# Nanobody variants against a DUF2283 domain-containing protein

The target is a bacterial DUF2283 domain-containing protein.

Target sequence: MKVTYDSKVDILRILFNNNPIVESDEEREGVIFDYDEQGKLVGIELLDASQQMDNPYTVEVKYAAG

Starting nanobody, numbered sequentially along the chain: EVQLLESGGGEVQPGGSLRLSCAASGSTDSIYVDSWYRQAPGKQREWVSTIPHSGSTYYAESVKGRFTISRDNAKNTLYLQMSSLRAEDTAVYYCARFTLRIGPGPVLSFYWGQGTLVTVKP

The predicted pose of the binder on its target:
């Protein structure tokens, strides 16, 4: 998983794999999910990230069993 | 915190049908993507189907036309309708939920169920 914050354009990008992106959906205003041909999540773009969150420099990841 | 519980597994003859359910506990102000995976004995876990927040549906090539993913948001429950079952569909089926919450910073969370066994007799 790669996380990149580009402060020049205020976009936080989260990349889960390197599969080609076939479809992108804005799941919520300023939140774009990218999918491959098989519908797997490839990446997330958070637009205007500093307007959506207080701290775009930190990403928390949690793995939990249900 | 989200907890996932699968049900609906069992034994079925080739050509039969089963409906799996995955009850999610916890309603959040999050974007979520729900999936089914399966793991046959001695094999790696493989992706079966995904239903993102938007409600589009995606399927592995091996199950297209036979399986249907759906979600009832009011009941917070994910479904997998399986039809035309084959011996190679025998596996433990897991539901999974990915969530994104935008709080002070982004929080990515990955949740797995405990699994439900589907056996298609040869």
């Amino acid at each position: 998983m790669k996380v990149t914050y580009d402060s020049k354009v205020d976009i936080l990008r989260i990349l889960f794999n390197n599969n080609p992106i076939v479809e992108s959906d804005e799941e919520r205003e300023g939140v774009i999910f990218d999918y491959d041909e098989q519908g797997k999540l490839v990446g997330i773009e958070l637009l205007d990230a500093s307007q959506q969150m207080d701290n775009p420099y930190t990403v928390e990841v949690k793995y939990a069993a249900g | 915190e989200v907890q996932l519980l699968e049900s609906g597994g069992g034994e079925v003859q080739p050509g039969g049908s089963l409906r799996l359910s995955c009850a999610a506990s916890g309603s959040t102000d999050s974007i979520y993507v729900d999936s089914w995976y399966r793991q046959a004995p001695g094999k790696q876990r493989e992706w079966v189907s995904t239903i993102p927040h938007s409600g589009s549906t995606y399927y592995a090539e091996s199950v297209k036309g036979r399986f249907t993913i759906s979600r009832d948001n009011a009941k917070n429950t994910l479904y997998l309708q399986m039809s035309s079952l084959r011996a190679e569909d025998t596996a433990v089926y897991y539901c999974a939920r990915f969530t994104l919450r935008i709080g002070p910073g982004p929080v990515l969370s990955f949740y797995w169920g405990q699994g439900t066994l589907v056996t298609v007799k040869p």

All structures and effects on binding are computational predictions, not measurements.

Variant 1. The starting binder, the first working design, takes leucine in place of Val107, a CDR3 residue lying against target Glu60 and Lys62. The leucine form is predicted to grip the target about as tightly, and valine stays. Leu107 reaches target Leu46 and Val59, but losses elsewhere, including binder Tyr58's hydrogen bond to target Glu23, may offset that packing.

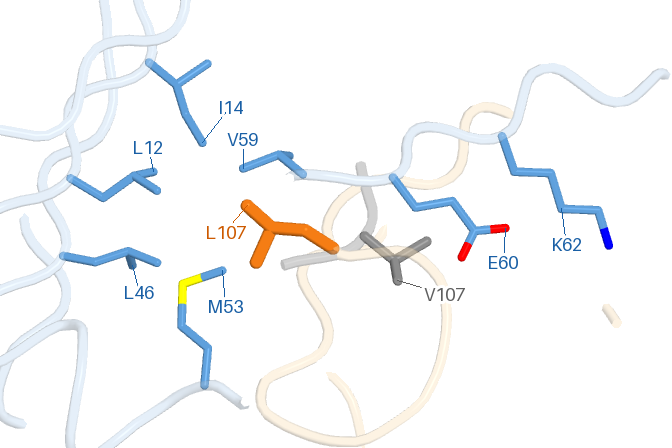
Leucine (orange) in place of Val107 (gray), with target residues in blue, including Leu46, Val59, Glu60 and Lys62. Dashes in these pictures mark polar contacts in a single prediction; the text follows the consensus of the predictions, so the two can differ.

Variant 2. Histidine goes in place of Pro104 in CDR3, whose backbone hydrogen-bonds to target Asp54 and Asn55. The prediction for histidine here: a better binder, and the new working design. His104 keeps the backbone pairing and adds a side-chain hydrogen bond to target Asp54, which proline cannot offer and which probably explains the gain.

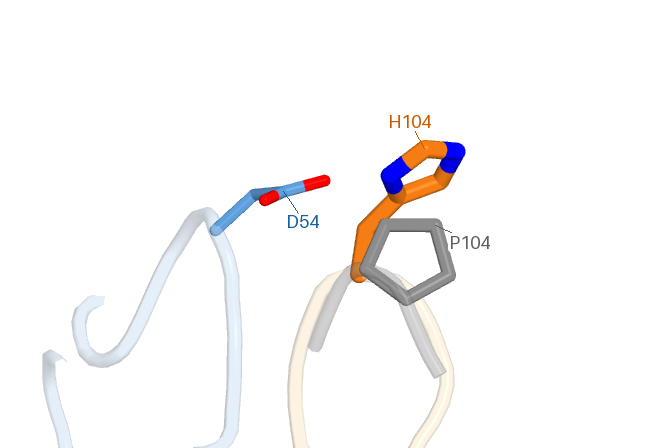
Histidine in place of Pro104, beside target Asp54.

Variant 3. Tryptophan goes in place of His104, which bonds to target Asp54, and tyrosine in place of Leu108, which rests on target Ile14, Phe16 and Val59. With these changes, predicted affinity falls sharply, and neither is kept. No reliable pose emerges; losing histidine's bond or pushing a hydroxyl into a nonpolar patch could be responsible.

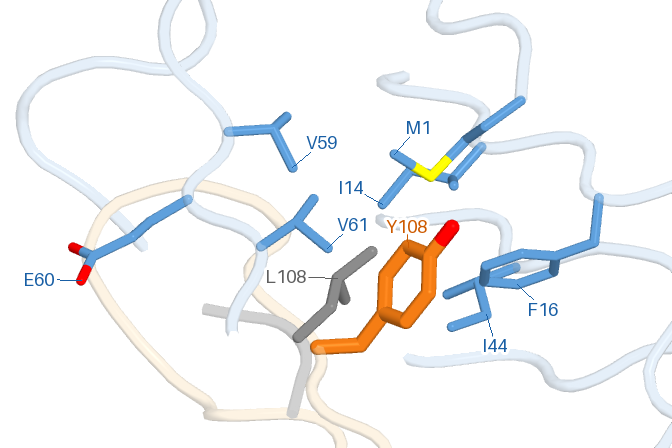
Tyrosine in place of Leu108, overlaid on the earlier pose near target Ile14, Phe16 and Val59.

Variant 4. CDR3 takes tyrosine in place of Phe110, which contacts target Phe16, Val61 and Tyr63, and histidine in place of Tyr111, which contacts target Ala64. In modelled binding, the pair makes the binder far inferior to the working design and is dropped. The binder's placement is uncertain, but both changes add polarity against largely nonpolar partners, a possible cause.

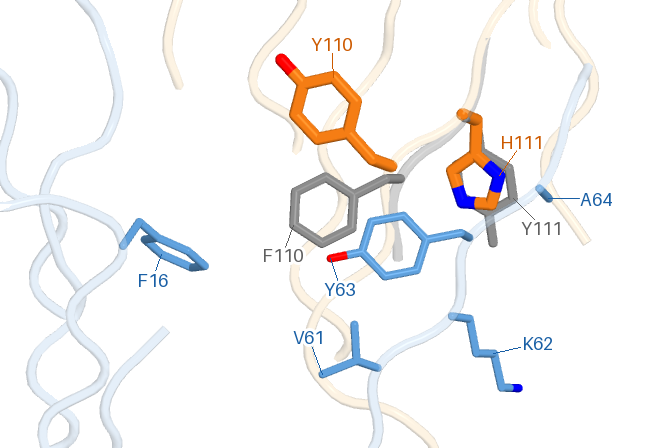
Tyrosine in place of Phe110 and histidine in place of Tyr111, overlaid on the earlier pose near target Phe16, Tyr63 and Ala64.

Variant 5. Tryptophan goes in place of Ile31 in CDR1, which touches target Glu27, Arg28, Val31 and Phe33, and arginine in place of Leu100, which touches target Phe33 and Ile44. Relative to the working design, this greatly weakens the predicted association and is set aside. Without a dependable pose, tryptophan's bulk and arginine's charge on a hydrophobic surface both remain suspects.

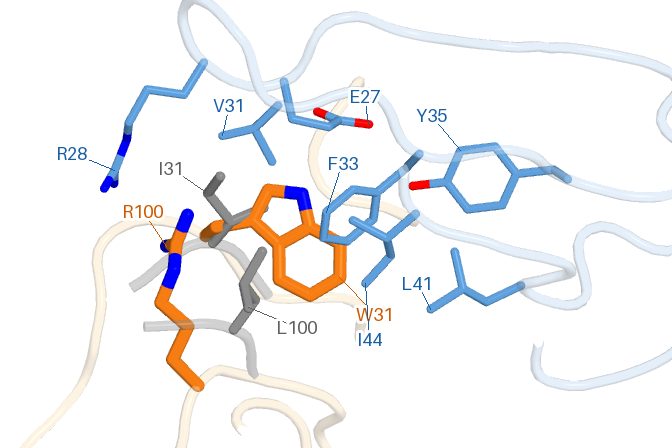
Tryptophan in place of Ile31 and arginine in place of Leu100, overlaid on the earlier pose near target Val31, Phe33 and Ile44.

Variant 6. Tyrosine goes in place of Phe98, seated among target Phe16, Phe33, Leu41 and Ile44, and threonine in place of Gly105, which grazes target Met53, Asn55 and Thr58. This form is predicted to grip far less tightly and is discarded. Its pose is unresolved; the hydroxyl may be costly to bury, or CDR3 may need glycine's backbone freedom.

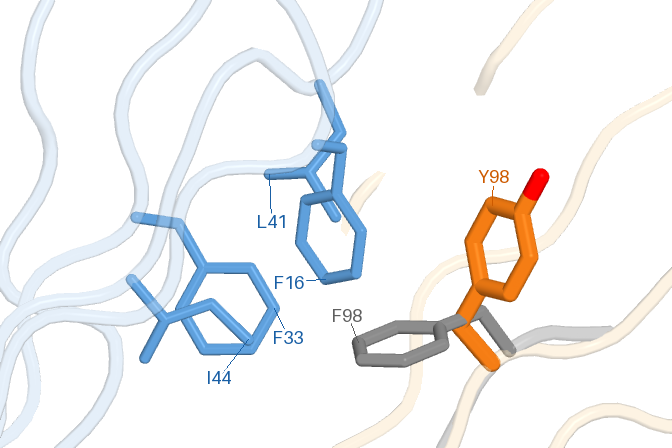
Tyrosine in place of Phe98, among target Phe16, Phe33, Leu41 and Ile44.

Variant 7. Phenylalanine goes in place of Tyr58 in CDR2, which hydrogen-bonds to target Glu23, and tryptophan in place of Phe110, which contacts target Phe16, Val61 and Tyr63. The computed result: a better binder, with both changes carried forward. Phe58 lies against target Glu23, Tyr35, Gln38 and Gly39, binder Ser56 takes over the hydrogen bond, and Trp110 keeps its predecessor's partners. Broader packing by either ring could account for the gain.

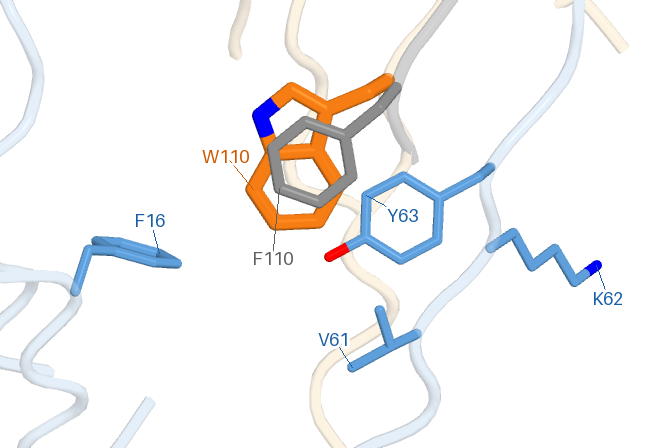
Tryptophan in place of Phe110, beside target Phe16, Val61, Lys62 and Tyr63.

Variant 8. Phenylalanine goes in place of Pro106, nestled among target Leu12, Ile14, Leu46, Met53 and Val59, and arginine in place of Ser109, which brushes target Lys62. Through these changes, expected affinity falls, so the working design stands. Phe106 reaches target Val3 but leaves Leu46, and Arg109 sits against target Lys62. Charge repulsion or the loss of proline's rigidity may be the cost.

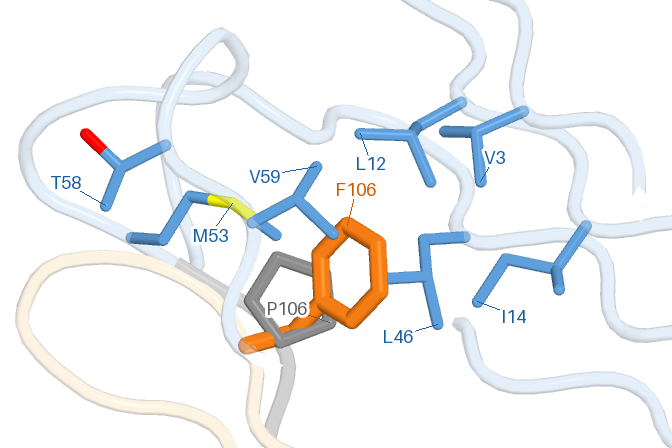
Phenylalanine in place of Pro106, among target Val3, Leu12, Ile14, Leu46 and Met53.

Variant 9. Arginine goes in place of His53 in CDR2, which leans on target Glu27, and asparagine in place of Ile102 in CDR3, which leans on target Met53. For predicted binding, the variant is far inferior to the working design and is dropped. No trustworthy pose shows why, though asparagine may be a poor partner for the nonpolar methionine.

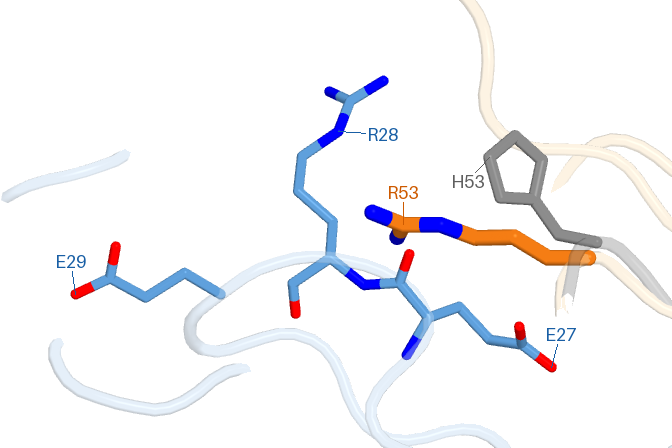
Arginine in place of His53, overlaid on the earlier pose near target Glu27, Arg28 and Glu29.

Variant 10. Tyrosine goes in place of Phe98, which occupies the hydrophobic patch around target Phe33, now with phenylalanine in place of Gly105, which skims target Met53, Asn55 and Thr58. Against the working design, the pair greatly weakens the computed association and is not kept. The pose is again uncertain. As in variant 6, a hydroxyl is added and a glycine lost, so their effects cannot be separated.

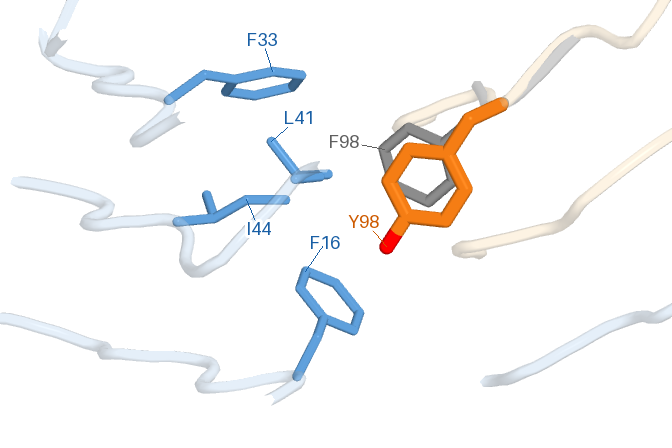
Tyrosine in place of Phe98, overlaid on the earlier pose among target Phe16, Phe33, Leu41 and Ile44.

Variant 11. Glutamine goes in place of Pro106, which contacts target Leu12, Ile14, Leu46, Met53 and Val59. The glutamine form is predicted to grip less tightly, and proline stays. Gln106 gains hydrogen bonding to the backbone of target Thr58 but loses target Ile14 and Leu46. Phenylalanine here also loses Leu46, suggesting that this hollow suits proline's compact, nonpolar ring.

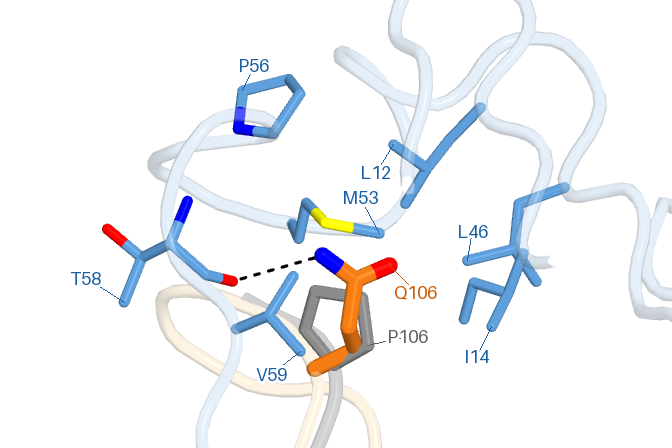
Glutamine in place of Pro106, near target Leu12, Ile14, Leu46 and Thr58.

Variant 12. Asparagine goes in place of Ser54, whose backbone bonds to target Glu27, and glutamine in place of Trp110, which covers target Phe16, Val61 and Tyr63. The prediction for the pair: a much worse binder, not carried forward. The complex cannot be placed reliably. Losing the aromatic ring is a plausible cause, though that change is not tested alone.

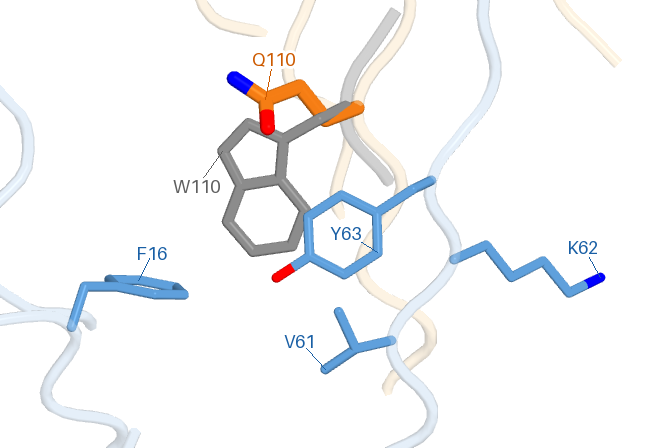
Glutamine in place of Trp110, beside target Phe16, Val61 and Tyr63.

Variant 13. CDR2 takes threonine in place of Pro52, which touches target Tyr35, and isoleucine in place of Ser54, backbone-bonded to target Glu27. With these changes, modelled affinity rises, and this becomes the working design. Thr52 still meets target Tyr35, Ile54 adds packing against target Asp25 and Glu27, and binder His53 gains a backbone hydrogen bond to that glutamate. The loop appears to seat more closely, through either change or both.

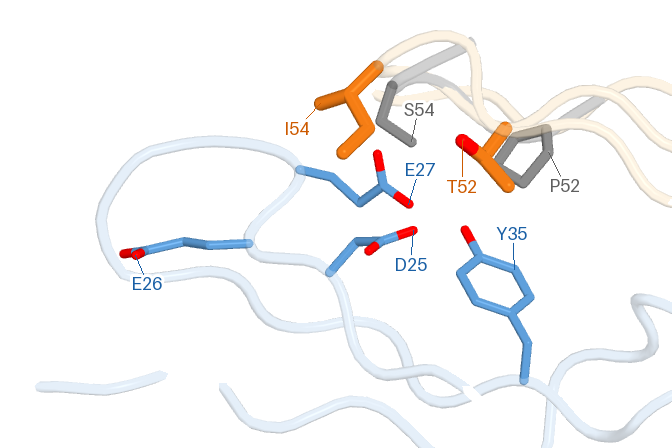
Threonine in place of Pro52 and isoleucine in place of Ser54, near target Asp25, Glu27 and Tyr35.

Variant 14. Isoleucine goes in place of Thr52, which rests on target Tyr35, and leucine in place of Ser56, which hydrogen-bonds to target Glu23 and Asp25. In predicted binding, the result is inferior to the working design and is set aside. Ile52 keeps its contact, but Leu56 merely touches target Glu23, and binder His53 loses its backbone bond to target Glu27. The lost hydrogen bonds probably contribute.

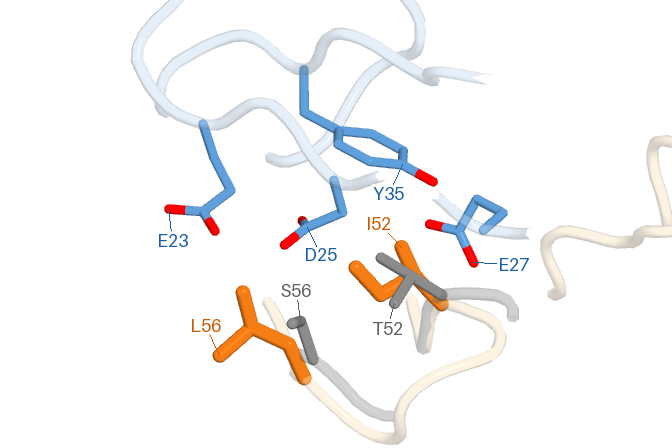
Isoleucine in place of Thr52 and leucine in place of Ser56, near target Glu23, Asp25 and Tyr35.

Variant 15. CDR1 takes phenylalanine in place of Ile31, which contacts target Glu27, Arg28, Val31 and Phe33, and glutamine in place of Val33, which contacts target Phe33 and Tyr35. Relative to the working design, this greatly weakens the modelled association, and neither change stays. Neither new residue packs against target Phe33, and Gln33 makes only glancing contacts. Poorer cover of that aromatic surface is the likely cost.

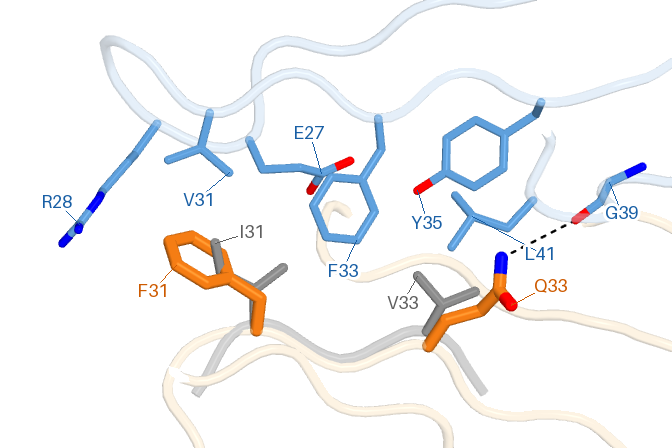
Phenylalanine in place of Ile31 and glutamine in place of Val33, near target Val31, Phe33 and Tyr35.

Variant 16. Glycine goes in place of Ser109, which only brushes target Lys62. The glycine form is predicted to grip far less tightly, so serine stays. Gly109 has no consistent target contact, and contacts do not explain so large a drop. Glycine may loosen the strand that pairs binder Leu108 and Trp110 with the target's backbone.

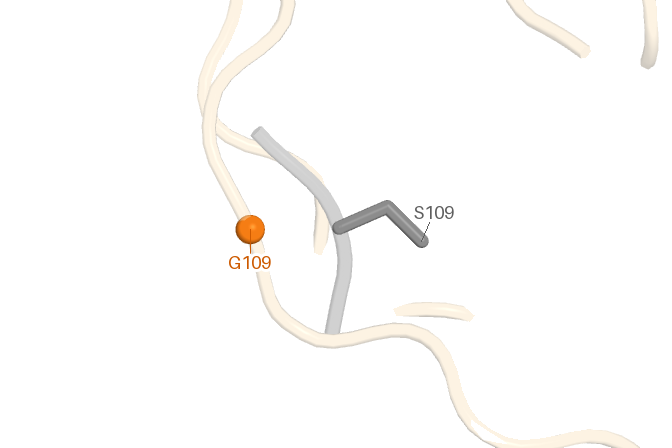
Glycine in place of Ser109, with the old binder overlaid on the new pose and no target residue close enough to draw.

Variant 17. Leucine goes in place of both Ile31, which touches target Glu27, Arg28, Val31 and Phe33, and Ile54, which touches target Asp25 and Glu27. The computed result: essentially no change in binding, and the isoleucines remain. Leu31 keeps the same partners, while Leu54 keeps target Glu27 but loses Asp25. Both sites seem to tolerate an aliphatic side chain of similar size.

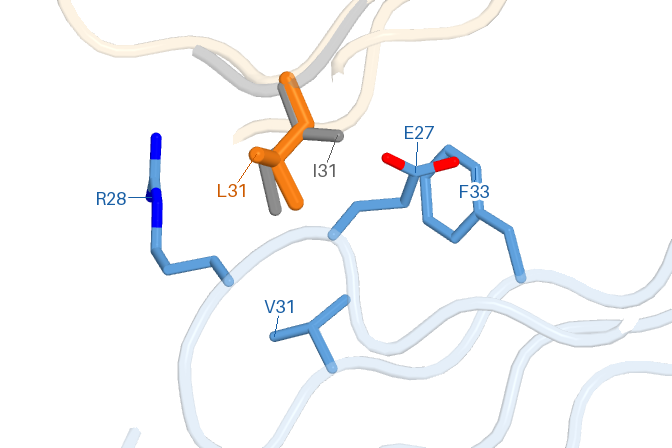
Leucine in place of Ile31, beside target Glu27, Arg28, Val31 and Phe33.

Variant 18. The sole change is isoleucine in place of Thr52, which rests on target Tyr35. Through this change, predicted affinity falls, and threonine stays. Ile52 additionally reaches target Asp25, but binder Ser56 loses its bond to target Glu23 and binder Phe58 leaves target Tyr35. Bulkier than threonine or proline, isoleucine may displace its neighbors, which could also contribute to variant 14's result.

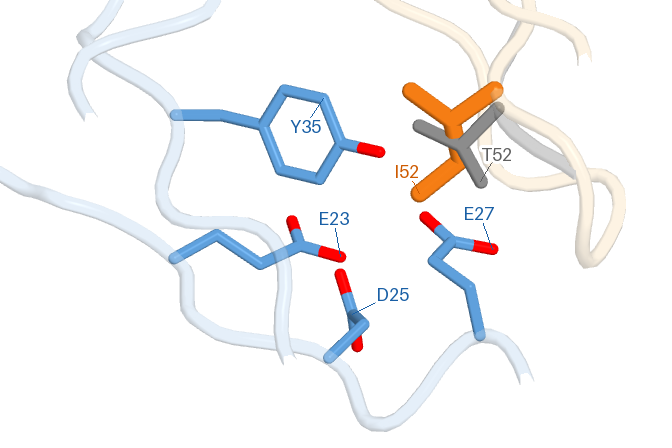
Isoleucine in place of Thr52, near target Glu23, Asp25, Glu27 and Tyr35.

The best design overall is variant 13, which carries Thr52, Ile54, Phe58, His104 and Trp110. Its interface is modelled with confidence, and it is predicted to bind far better than the start.

Final sequence: EVQLLESGGGEVQPGGSLRLSCAASGSTDSIYVDSWYRQAPGKQREWVSTITHIGSTFYAESVKGRFTISRDNAKNTLYLQMSSLRAEDTAVYYCARFTLRIGHGPVLSWYWGQGTLVTVKP

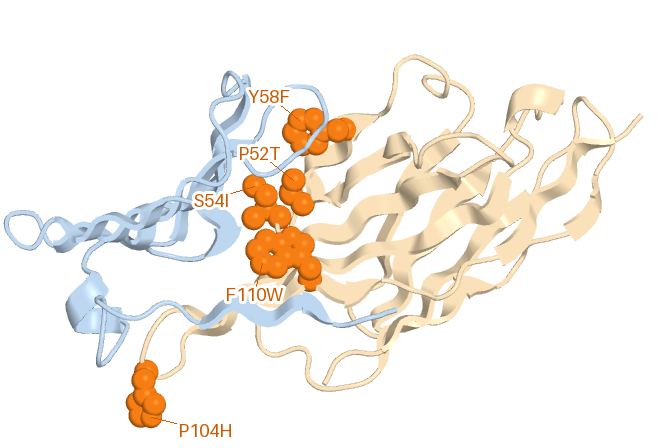
The final complex, with the target pale blue, the binder pale orange and side chains that differ from the start as orange spheres.

Against this target, the predictions favor a CDR3 that pairs backbone to backbone with target Glu60, Lys62 and Ala64 while covering the neighboring hydrophobic surface. On the binder, that means compact Pro106, nonpolar Phe98, Leu100, Ile102 and Leu108, tryptophan or phenylalanine at 110, serine retained at 109, and His104 bonding to target Asp54. In CDR1 they favor modest aliphatic residues at 31 and 33 over target Phe33. In CDR2 they favor a small residue at 52, an aliphatic one at 54, an aromatic ring at 58, and Ser56 bonding to target Glu23 and Asp25.

Single changes argue against isoleucine at binder position 52, glutamine at 106 and especially glycine at 109. Paired changes suggest, less certainly, avoiding polar groups at the hydrophobic contacts, large rings at 31, replacement of Gly105, and added positive charge beside target Lys62.